Interviewer: The target is Bacillales MinC, a septum site-determining protein, possibly just one domain of it: MITREEAERLRQETEIVPVAKVIRSGQVLEITGDLLLIGDVNPGGTVKATGNIFIMGALKGLAHAGTEGNIEAVIAASVMKPSQLRISDCINRAPDHVPEEESRVMECAYISDSQQIVVDRLQVLMKKRPSLTRFEGGL

The starting design is a 74-residue minibinder: DDKRILKRLLSRIIRLFYRDDDIDPAEFAKRAAEFFKAFGDLSEEVRKYLKELEDEDDAEDIIKILIKIIKALA

A model of the two together, with the target as the first chain:
């Protein structure tokens, strides 16, 4: 049995915040919880979340998940072409040239066992991070 | 339970449609269908509704399909 205070804290920590907009150059969107962005992050745009980041669109800017230290946070996007990925304190800068045909569609980023950010197909997310299926909170 | 995650996400999205008139229904429908198809372990019923979703361009019809998906995930 959990207390009302524990239940409220758990709701806040697992809250999914939907936002429908395009994040343009110089703009910063920062939320507490998991971000669900319905839109794109253009070059020069920034999105930040204390939890996971899910982008229904193209990530071409900077995304920073787990900003309060959650190393298990992930970033997923329909198109993964970021200028920079950050999870907790880990940083991965995109190389200057990336082949377009190498599956920049439906990818996710997470911190591997080697403490580096890796990018993989979205379909493996359920296998690599079972705890991410805990989007659940009170409804 | 993976089905609970999808239900919660879709429920939040439906509330967004009721609150925010700035969402382009056709753009949302296409983006959501592509994104949610990547989640594994979806039933054939849910996959059928996601296919129906991707071509919708009316907010009320989209909401009806999202509700069907939520019920199918139960």
């Amino acid at each position: 049995m959990i207390t009302r205070e524990e239940a409220e804290r758990l709701r806040q920590e697992t809250e999914i915040v939907p936002v429908a907009k395009v994040i343009r150059s110089g703009q910063v969107l920062e939320i507490t919880g998991d971000l669900l962005l319905i839109g794109d992050v253009n070059p020069g745009g920034t999105v930040k979340a204390t939890g996971n980041i899910f982008i229904m669109g193209a990530l071409k800017g900077l995304a920073h998940a787990g900003t309060e230290g959650n190393i298990e946070a992930v970033i997923a996007a329909s198109v993964m072409k970021p200028s920079q990925l950050r999870i907790s304190d880990c940083i991965n800068r995109a190389p200057d040239h990336v082949p377009e045909e190498e599956s920049r569609v439906m990818e996710c980023a997470y911190i591997s066992d080697s403490q580096q950010i890796v990018v993989d197909r979205l379909q493996v997310l359920m296998k690599k991070r079972p705890s991410l299926t805990r989007f659940e909170g009170g409804l | 339970d993976d089905k609970r995650i999808l239900k919660r996400l879709l429920s939040r999205i439906i509330r967004l449609f009721y609150r925010d008139d700035d969402i382009d229904p056709a753009e949302f429908a296409k983006r959501a269908a592509e994104f949610f198809k990547a989640f594994g372990d979806l039933s054939e019923e849910v996959r059928k509704y996601l296919k129906e979703l991707e071509d919708e361009d009316d907010a009320e019809d989209i909401i009806k399909i999202l509700i069907k998906i939520i019920k199918a995930l139960a």

What is the site like?

Designer: It is largely hydrophobic. The target's strands supply Ile16, Pro18, Leu36, Ile38, Phe54 and Met56, its helices add Leu122, Gln123 and Met126, and its loops carry the acidic Glu15 and Asp40. The binder meets it mainly with its first two helices. All structures and binding outcomes here come from computation, not measurement.

Interviewer: Each trial makes substitutions in the best binder so far, the reference. Which binds more tightly, the Ile5Leu variant or the starting design?

Designer: The variant is predicted to, and it becomes the reference. In the first helix, Ile5 rests against the target's Leu132, whereas leucine reaches Phe54 and Met126. Branching farther from the backbone probably suits that hydrophobic patch.

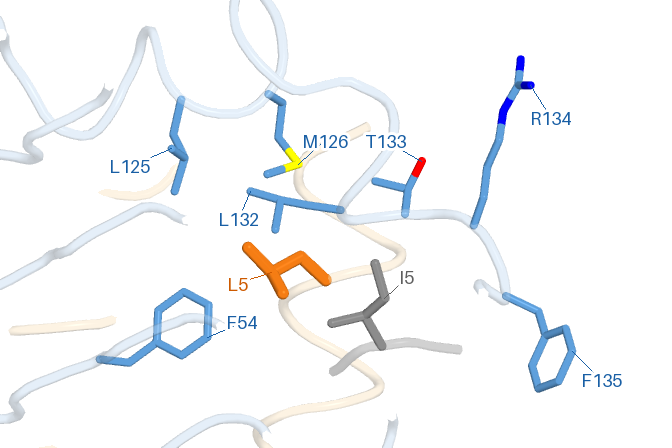
Ile5Leu near the target's Phe54, Met126 and Leu132, with the old side chain gray, the new one orange and target residues blue. The close-ups each come from a single predicted structure, whose polar contacts are dashed; the text goes by what most predictions agree on, which may be fewer bonds.

Interviewer: Are Leu16Asp, Asp20Glu and Arg31Tyr expected to increase affinity?

Designer: No, a large decrease is expected, and the binder can't be placed reliably. In the reference, Leu16 covers the target's Pro18, while Arg31, in the second helix, forms a salt bridge with the target's Asp40 and a hydrogen bond to its Met56 backbone. Tyrosine cannot supply that charge, and aspartate is a poor partner for proline's ring, so either could be costly. The binder's Asp20 has no lasting contact to lose.

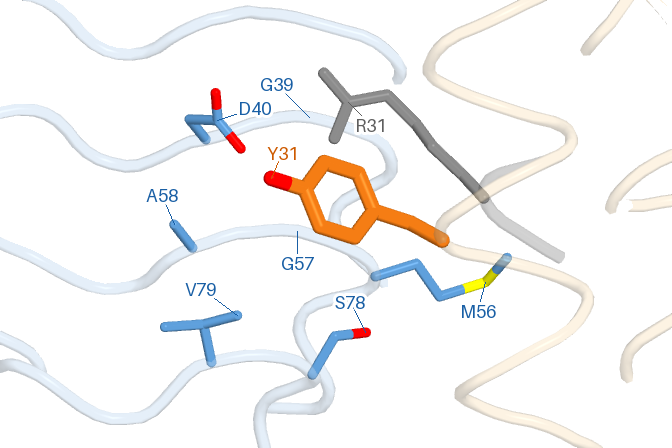
Arg31Tyr beside the target's Gly39, Asp40 and Met56.

Interviewer: Is complex formation favoured or disfavoured by Arg31Asn with Ala59Arg?

Designer: Disfavoured, in the prediction. The short, neutral asparagine only grazes the target's Met56, giving up the salt bridge and hydrogen bond. Position 59, in the fourth helix, stays clear of the target, so I suspect the lost arginine.

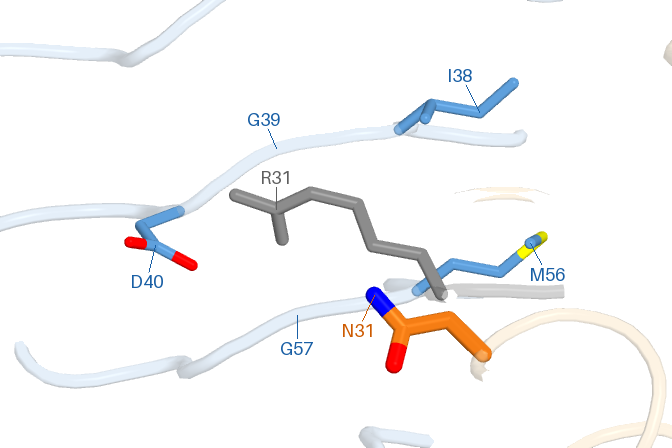
Arg31Asn near the target's Asp40 and Met56.

Interviewer: Are Asp2Phe and Arg4Tyr harmful or helpful?

Designer: Helpful, the prediction suggests, and both are kept. Near the binder's N-terminus, Asp2 touches only the target's Met126; phenylalanine adds Leu125 and Thr133. Tyr4 trades arginine's hydrogen bond to the target's Thr133 backbone for contact with Arg134 and Phe135. Rings plausibly cover this surface better, even though the binder's Leu5 and Phe35 lose some contact.

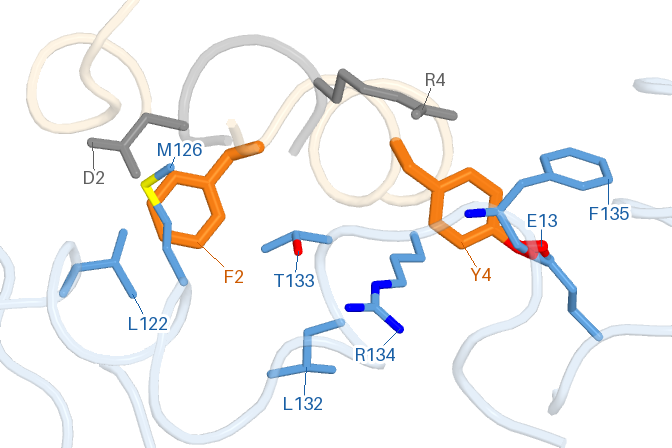
Asp2Phe and Arg4Tyr near the target's Met126, Thr133, Arg134 and Phe135.

Interviewer: Is Arg12Gln with Phe28Val deleterious to binding?

Designer: No, the pair is predicted to be highly advantageous, and both go forward. In the first helix, Gln12 still lies against the target's Ile16 and Pro18, but loses arginine's salt bridge to Glu15 and hydrogen bond to the Ile16 backbone. In the second, Val28 keeps the target's Ile38 and lets go of Met56. Those losses don't explain the gain.

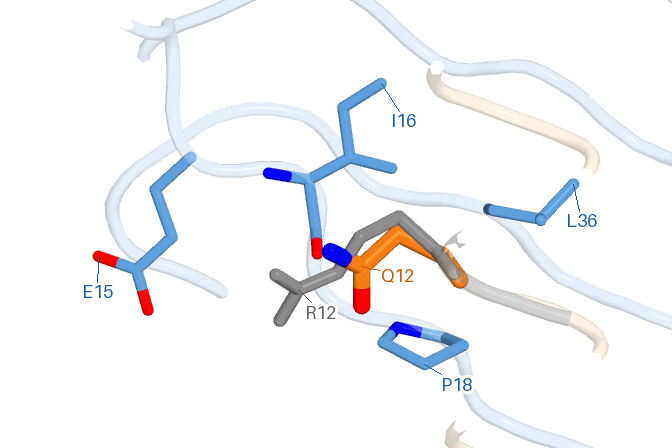
Arg12Gln beside the target's Glu15, Ile16 and Pro18.

Interviewer: What's the verdict on Tyr4Asn, Leu16Val and Ala38Tyr?

Designer: Neutral: predicted binding hardly changes, so the reference stays. Asn4 hydrogen-bonds to the target's Thr133 backbone and still meets Phe135. Val16 keeps the target's Pro18 and adds Ile38. At the end of the second helix, Tyr38 touches the target's Val105 instead of Met106, retaining its backbone hydrogen bond to Gln123. The binder's Phe36 loses the target's Met56, so gains and losses may cancel.

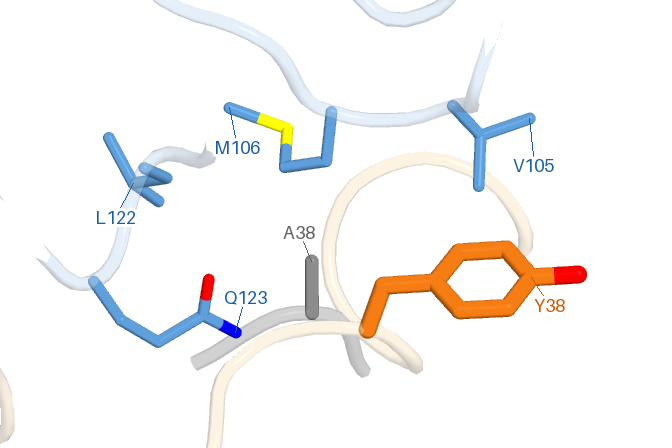
Ala38Tyr near the target's Val105, Met106 and Gln123.

Interviewer: Compare the Arg31Trp, Phe35Pro variant with the reference. Which binds more tightly?

Designer: The reference, by a wide predicted margin; the variant has no dependable bound position. Tryptophan cannot form Arg31's salt bridge. Phe35 normally sits against the target's Ile55, Met56 and Met106, and proline both removes that ring and probably distorts the second helix.

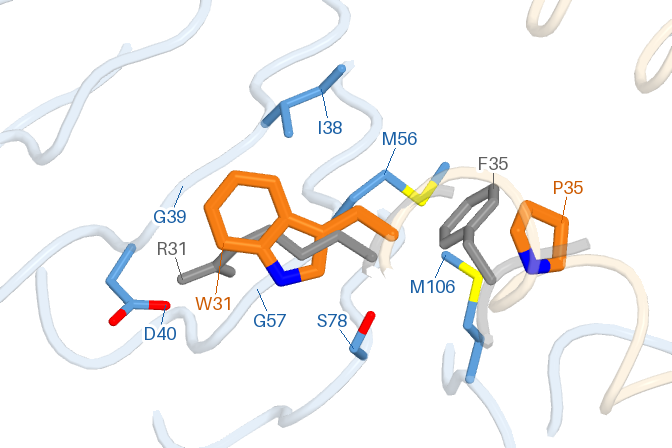
Arg31Trp and Phe35Pro near the target's Asp40, Met56 and Met106.

Interviewer: Should Ile13Leu, Ala32Val and Phe39Trp raise affinity?

Designer: No, a decrease is expected. Leu13, in the first helix, keeps the target's Leu36 and swaps Met56 for Ile38. Val32, in the second, still meets the target's Met56, and Trp39, in the following loop, adds the target's Phe54 to Leu122. The larger side chains at 32 and 39 may crowd the interface, though the contacts don't establish that.

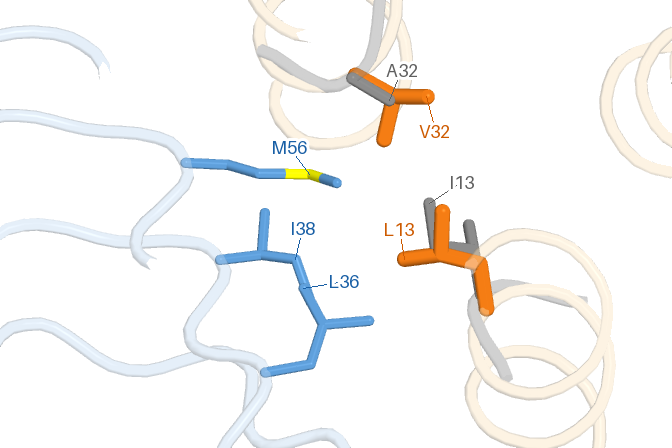
Ile13Leu and Ala32Val near the target's Leu36, Ile38 and Met56.

Interviewer: Do Arg8Leu and Arg31Ser favour or disfavour the complex?

Designer: They are computed to disfavour it. Leu8, in the first helix, keeps the target's Ile16 but loses the hydrogen bond to its Thr14 backbone. Ser31 merely brushes the target's Ile38 and Met56, with no salt bridge. Either loss of polar contact could contribute.

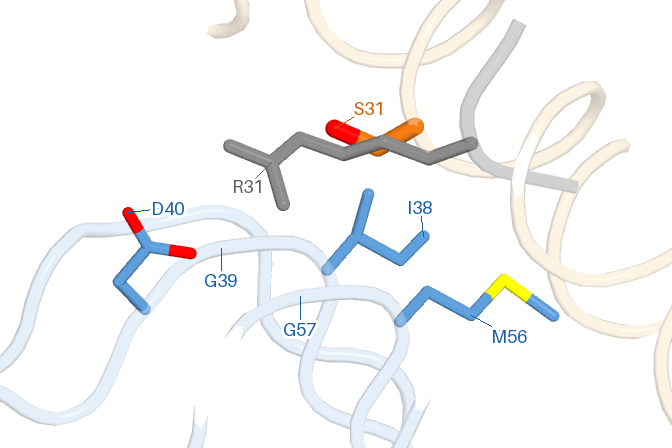
Arg31Ser near the target's Ile38, Asp40 and Met56.

Interviewer: Do Phe36Met and Ala38Ser harm or help?

Designer: Neither, going by the prediction. Met36, in the second helix, loses phenylalanine's contact with the target's Met56, but the binder's Leu9 picks it up, perhaps compensating. Ser38 stays against the target's Met106 without the backbone hydrogen bond to Gln123.

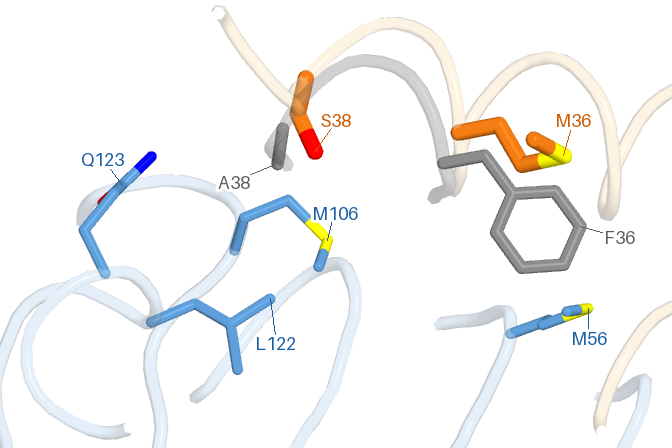
Ala38Ser and Phe36Met near the target's Met56, Met106 and Gln123.

Interviewer: Are Ile13Leu and Glu44Asp deleterious?

Designer: No, they are modelled as neutral. Leu13 keeps the target's Leu36 and Met56 and adds Ile38, while position 44, in the third helix, remains away from the interface. Leucine looks acceptable here, which points to Ala32Val or Phe39Trp for the earlier decline.

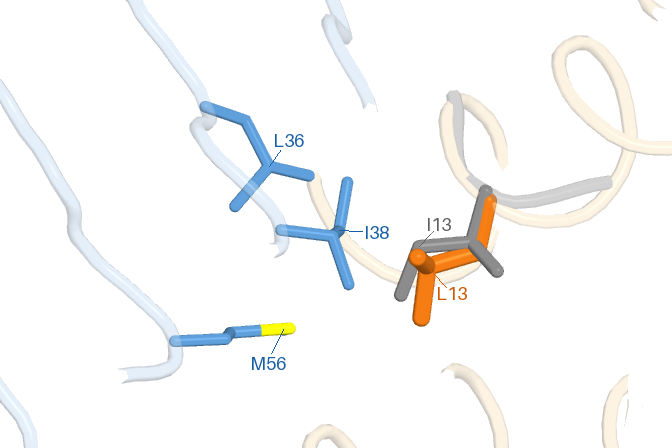
Ile13Leu beside the target's Leu36, Ile38 and Met56.

Interviewer: And the verdict on Leu9Val, Ile23Leu and Ala32Ser?

Designer: Unfavourable, with weaker predicted binding. Leu9, in the first helix, spans the target's Ile16, Leu36 and Phe54; the shorter valine reaches only Leu36. Polar Ser32 scarcely meets the target's Met56, and the binder's Phe2 loses the target's Leu125. Loop position 23 skims the target's Ala20 either way. Thinner hydrophobic packing is the likely cause.

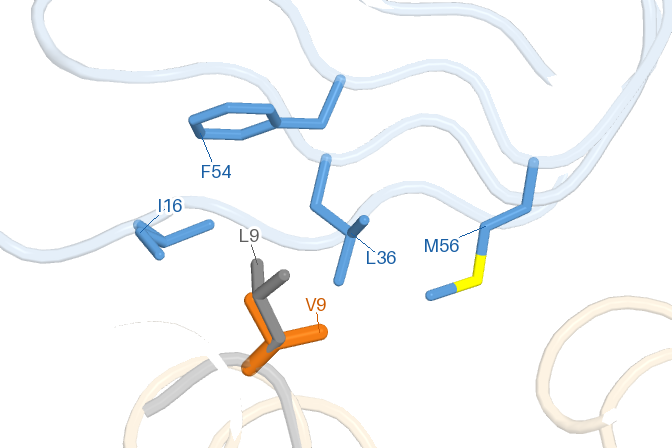
Leu9Val near the target's Ile16, Leu36 and Phe54.

Interviewer: Which binds more tightly, the reference or a variant with Leu6Gln, Ala29Gly and Asp41Gly?

Designer: Neither; their predictions look equivalent. Helical positions 6 and 29 don't engage the target before or after, and Gly41, in a loop, loses only a glancing touch on the target's Met126.

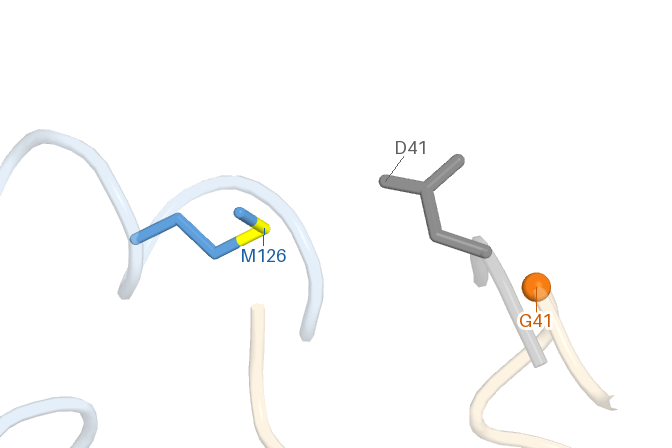
Asp41Gly near the target's Met126.

Interviewer: Is an increase in affinity expected from Leu16Arg with Gly40Phe?

Designer: No, a decrease is expected. Arg16 leaves the target's Pro18 for Ala20, putting a charge on a nonpolar patch. Phe40 makes fuller contact with the target's Gln123 than glycine does, but might strain the binder's loop. This trial can't separate the two effects.

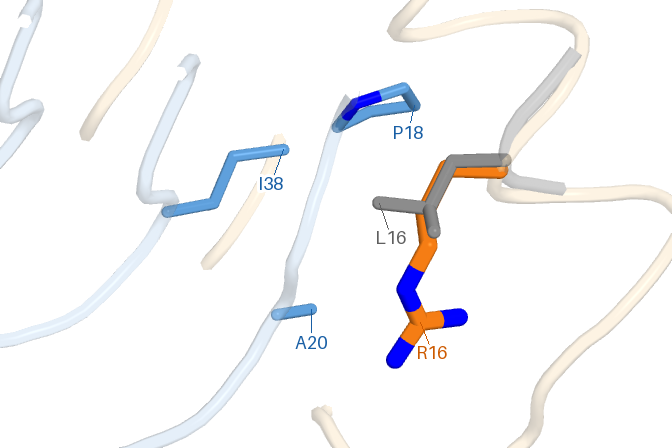
Leu16Arg near the target's Pro18 and Ala20.

Interviewer: Is complex formation favoured or disfavoured by Arg8Leu with Phe35Trp?

Designer: Neither; it is predicted to be about the same. Leu8 again loses the hydrogen bond to the target's Thr14. Trp35 keeps the target's Met56 and Met106, adds Ser78 and hydrogen-bonds to the Ile55 backbone. Unless tryptophan masks a cost, Arg8 is replaceable, suggesting that Arg31Ser drove the earlier loss.

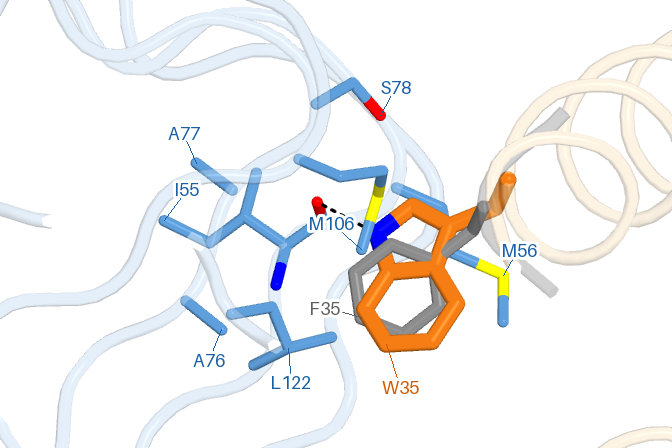
Phe35Trp among the target's Ile55, Met56, Ser78 and Met106.

Interviewer: Are Phe2Glu, Tyr4Phe and Arg31Pro harmful or helpful?

Designer: Very harmful, by the prediction. Glu2 keeps the target's Met126 but loses Gln123 and Leu125. Phe4 keeps the target's Thr133 and exchanges Phe135 for Arg134. Pro31 still touches the target's Ile38 and Met56, but makes neither of arginine's polar bonds and may bend the helix. The changes at 2 and 31 are the likelier causes.

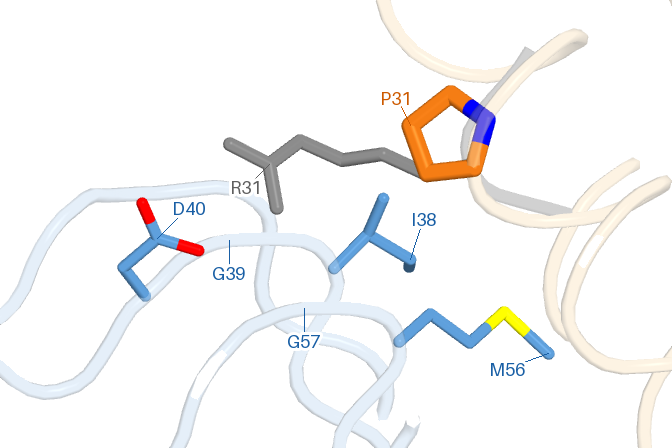
Arg31Pro near the target's Ile38, Asp40 and Met56.

Interviewer: Is Arg19Gln with Phe36Leu deleterious?

Designer: No, it is computed to be neutral. Gln19, ending the first helix, drops a hydrogen bond to the target's Pro18 backbone, and Leu36 no longer reaches the target's Met56. The binder's Phe35 shifts from the target's Met106 to Ala77. These contacts seem dispensable.

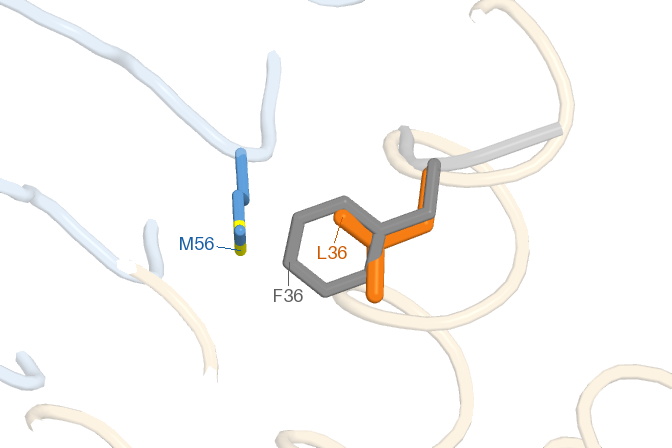
Phe36Leu near the target's Met56.

Interviewer: What's the verdict on Lys3Ser, Ala38Gly and Gly40Pro?

Designer: Favourable: predicted binding improves, and all three are kept. Pro40 settles against the target's Gln123, which glycine only skims. Gly38 loses its backbone hydrogen bond to that residue and most contact with the target's Met106, while position 3 stays off the interface. Glycine and proline may reshape the turn after the second helix, but no substitution can be credited alone.

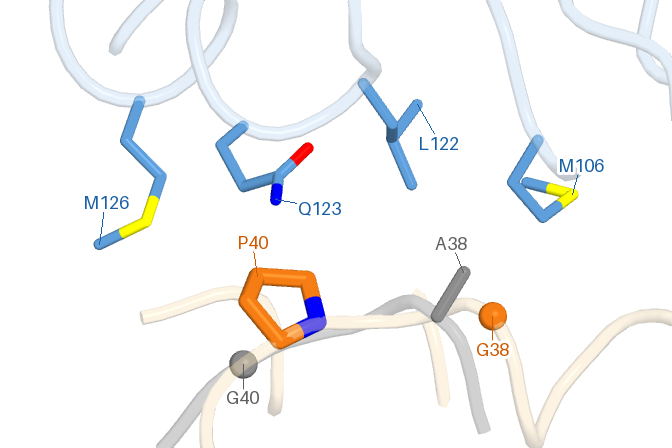
Ala38Gly and Gly40Pro near the target's Met106 and Gln123.

Interviewer: Which design is best overall?

Designer: That one, with a confidently modelled interface and far better predicted binding than the start. It carries Asp2Phe, Lys3Ser, Arg4Tyr, Ile5Leu, Arg12Gln, Phe28Val, Ala38Gly and Gly40Pro: DFSYLLKRLLSQIIRLFYRDDDIDPAEVAKRAAEFFKGFPDLSEEVRKYLKELEDEDDAEDIIKILIKIIKALA

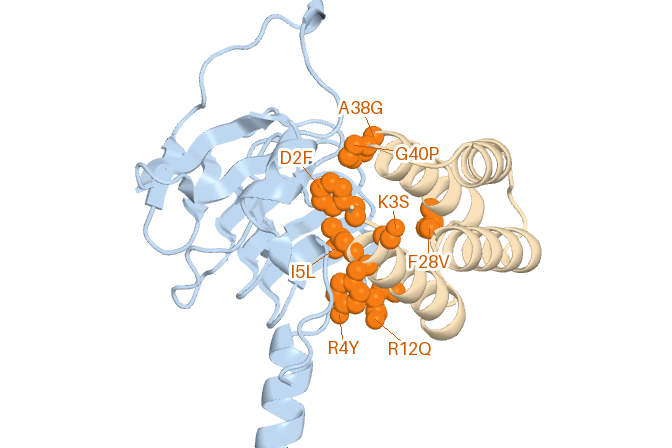
The whole final complex, with the target pale blue, the binder pale orange and side chains that differ from the start as orange spheres.

Interviewer: So what does this target want from a binder?

Designer: The predictions favour a broad hydrophobic face anchored by the binder's Arg31, which pairs with the target's Asp40 and Met56 backbone. Every variant lacking that arginine fares worse, although each carries other substitutions too.

On the binder's first helix, they favour leucine at 5 and 9 against the target's Phe54, isoleucine or leucine at 13, and leucine or valine at 16 over the target's Pro18. Phenylalanine at 2 and tyrosine at 4 improve the prediction together, though 4 also accepts asparagine. Glutamine at 12 with valine at 28 gives the largest predicted gain.

Around the target's Met56, they favour alanine at binder position 32 and an aromatic ring at 35, followed by Gly38, Phe39 and Pro40 at the turn. Positions 8, 19 and 36 look more forgiving. The combinations to avoid, as far as these predictions go, are those that put charge at 2 or 16, shorten Leu9, enlarge Ala32 or place proline inside the second helix.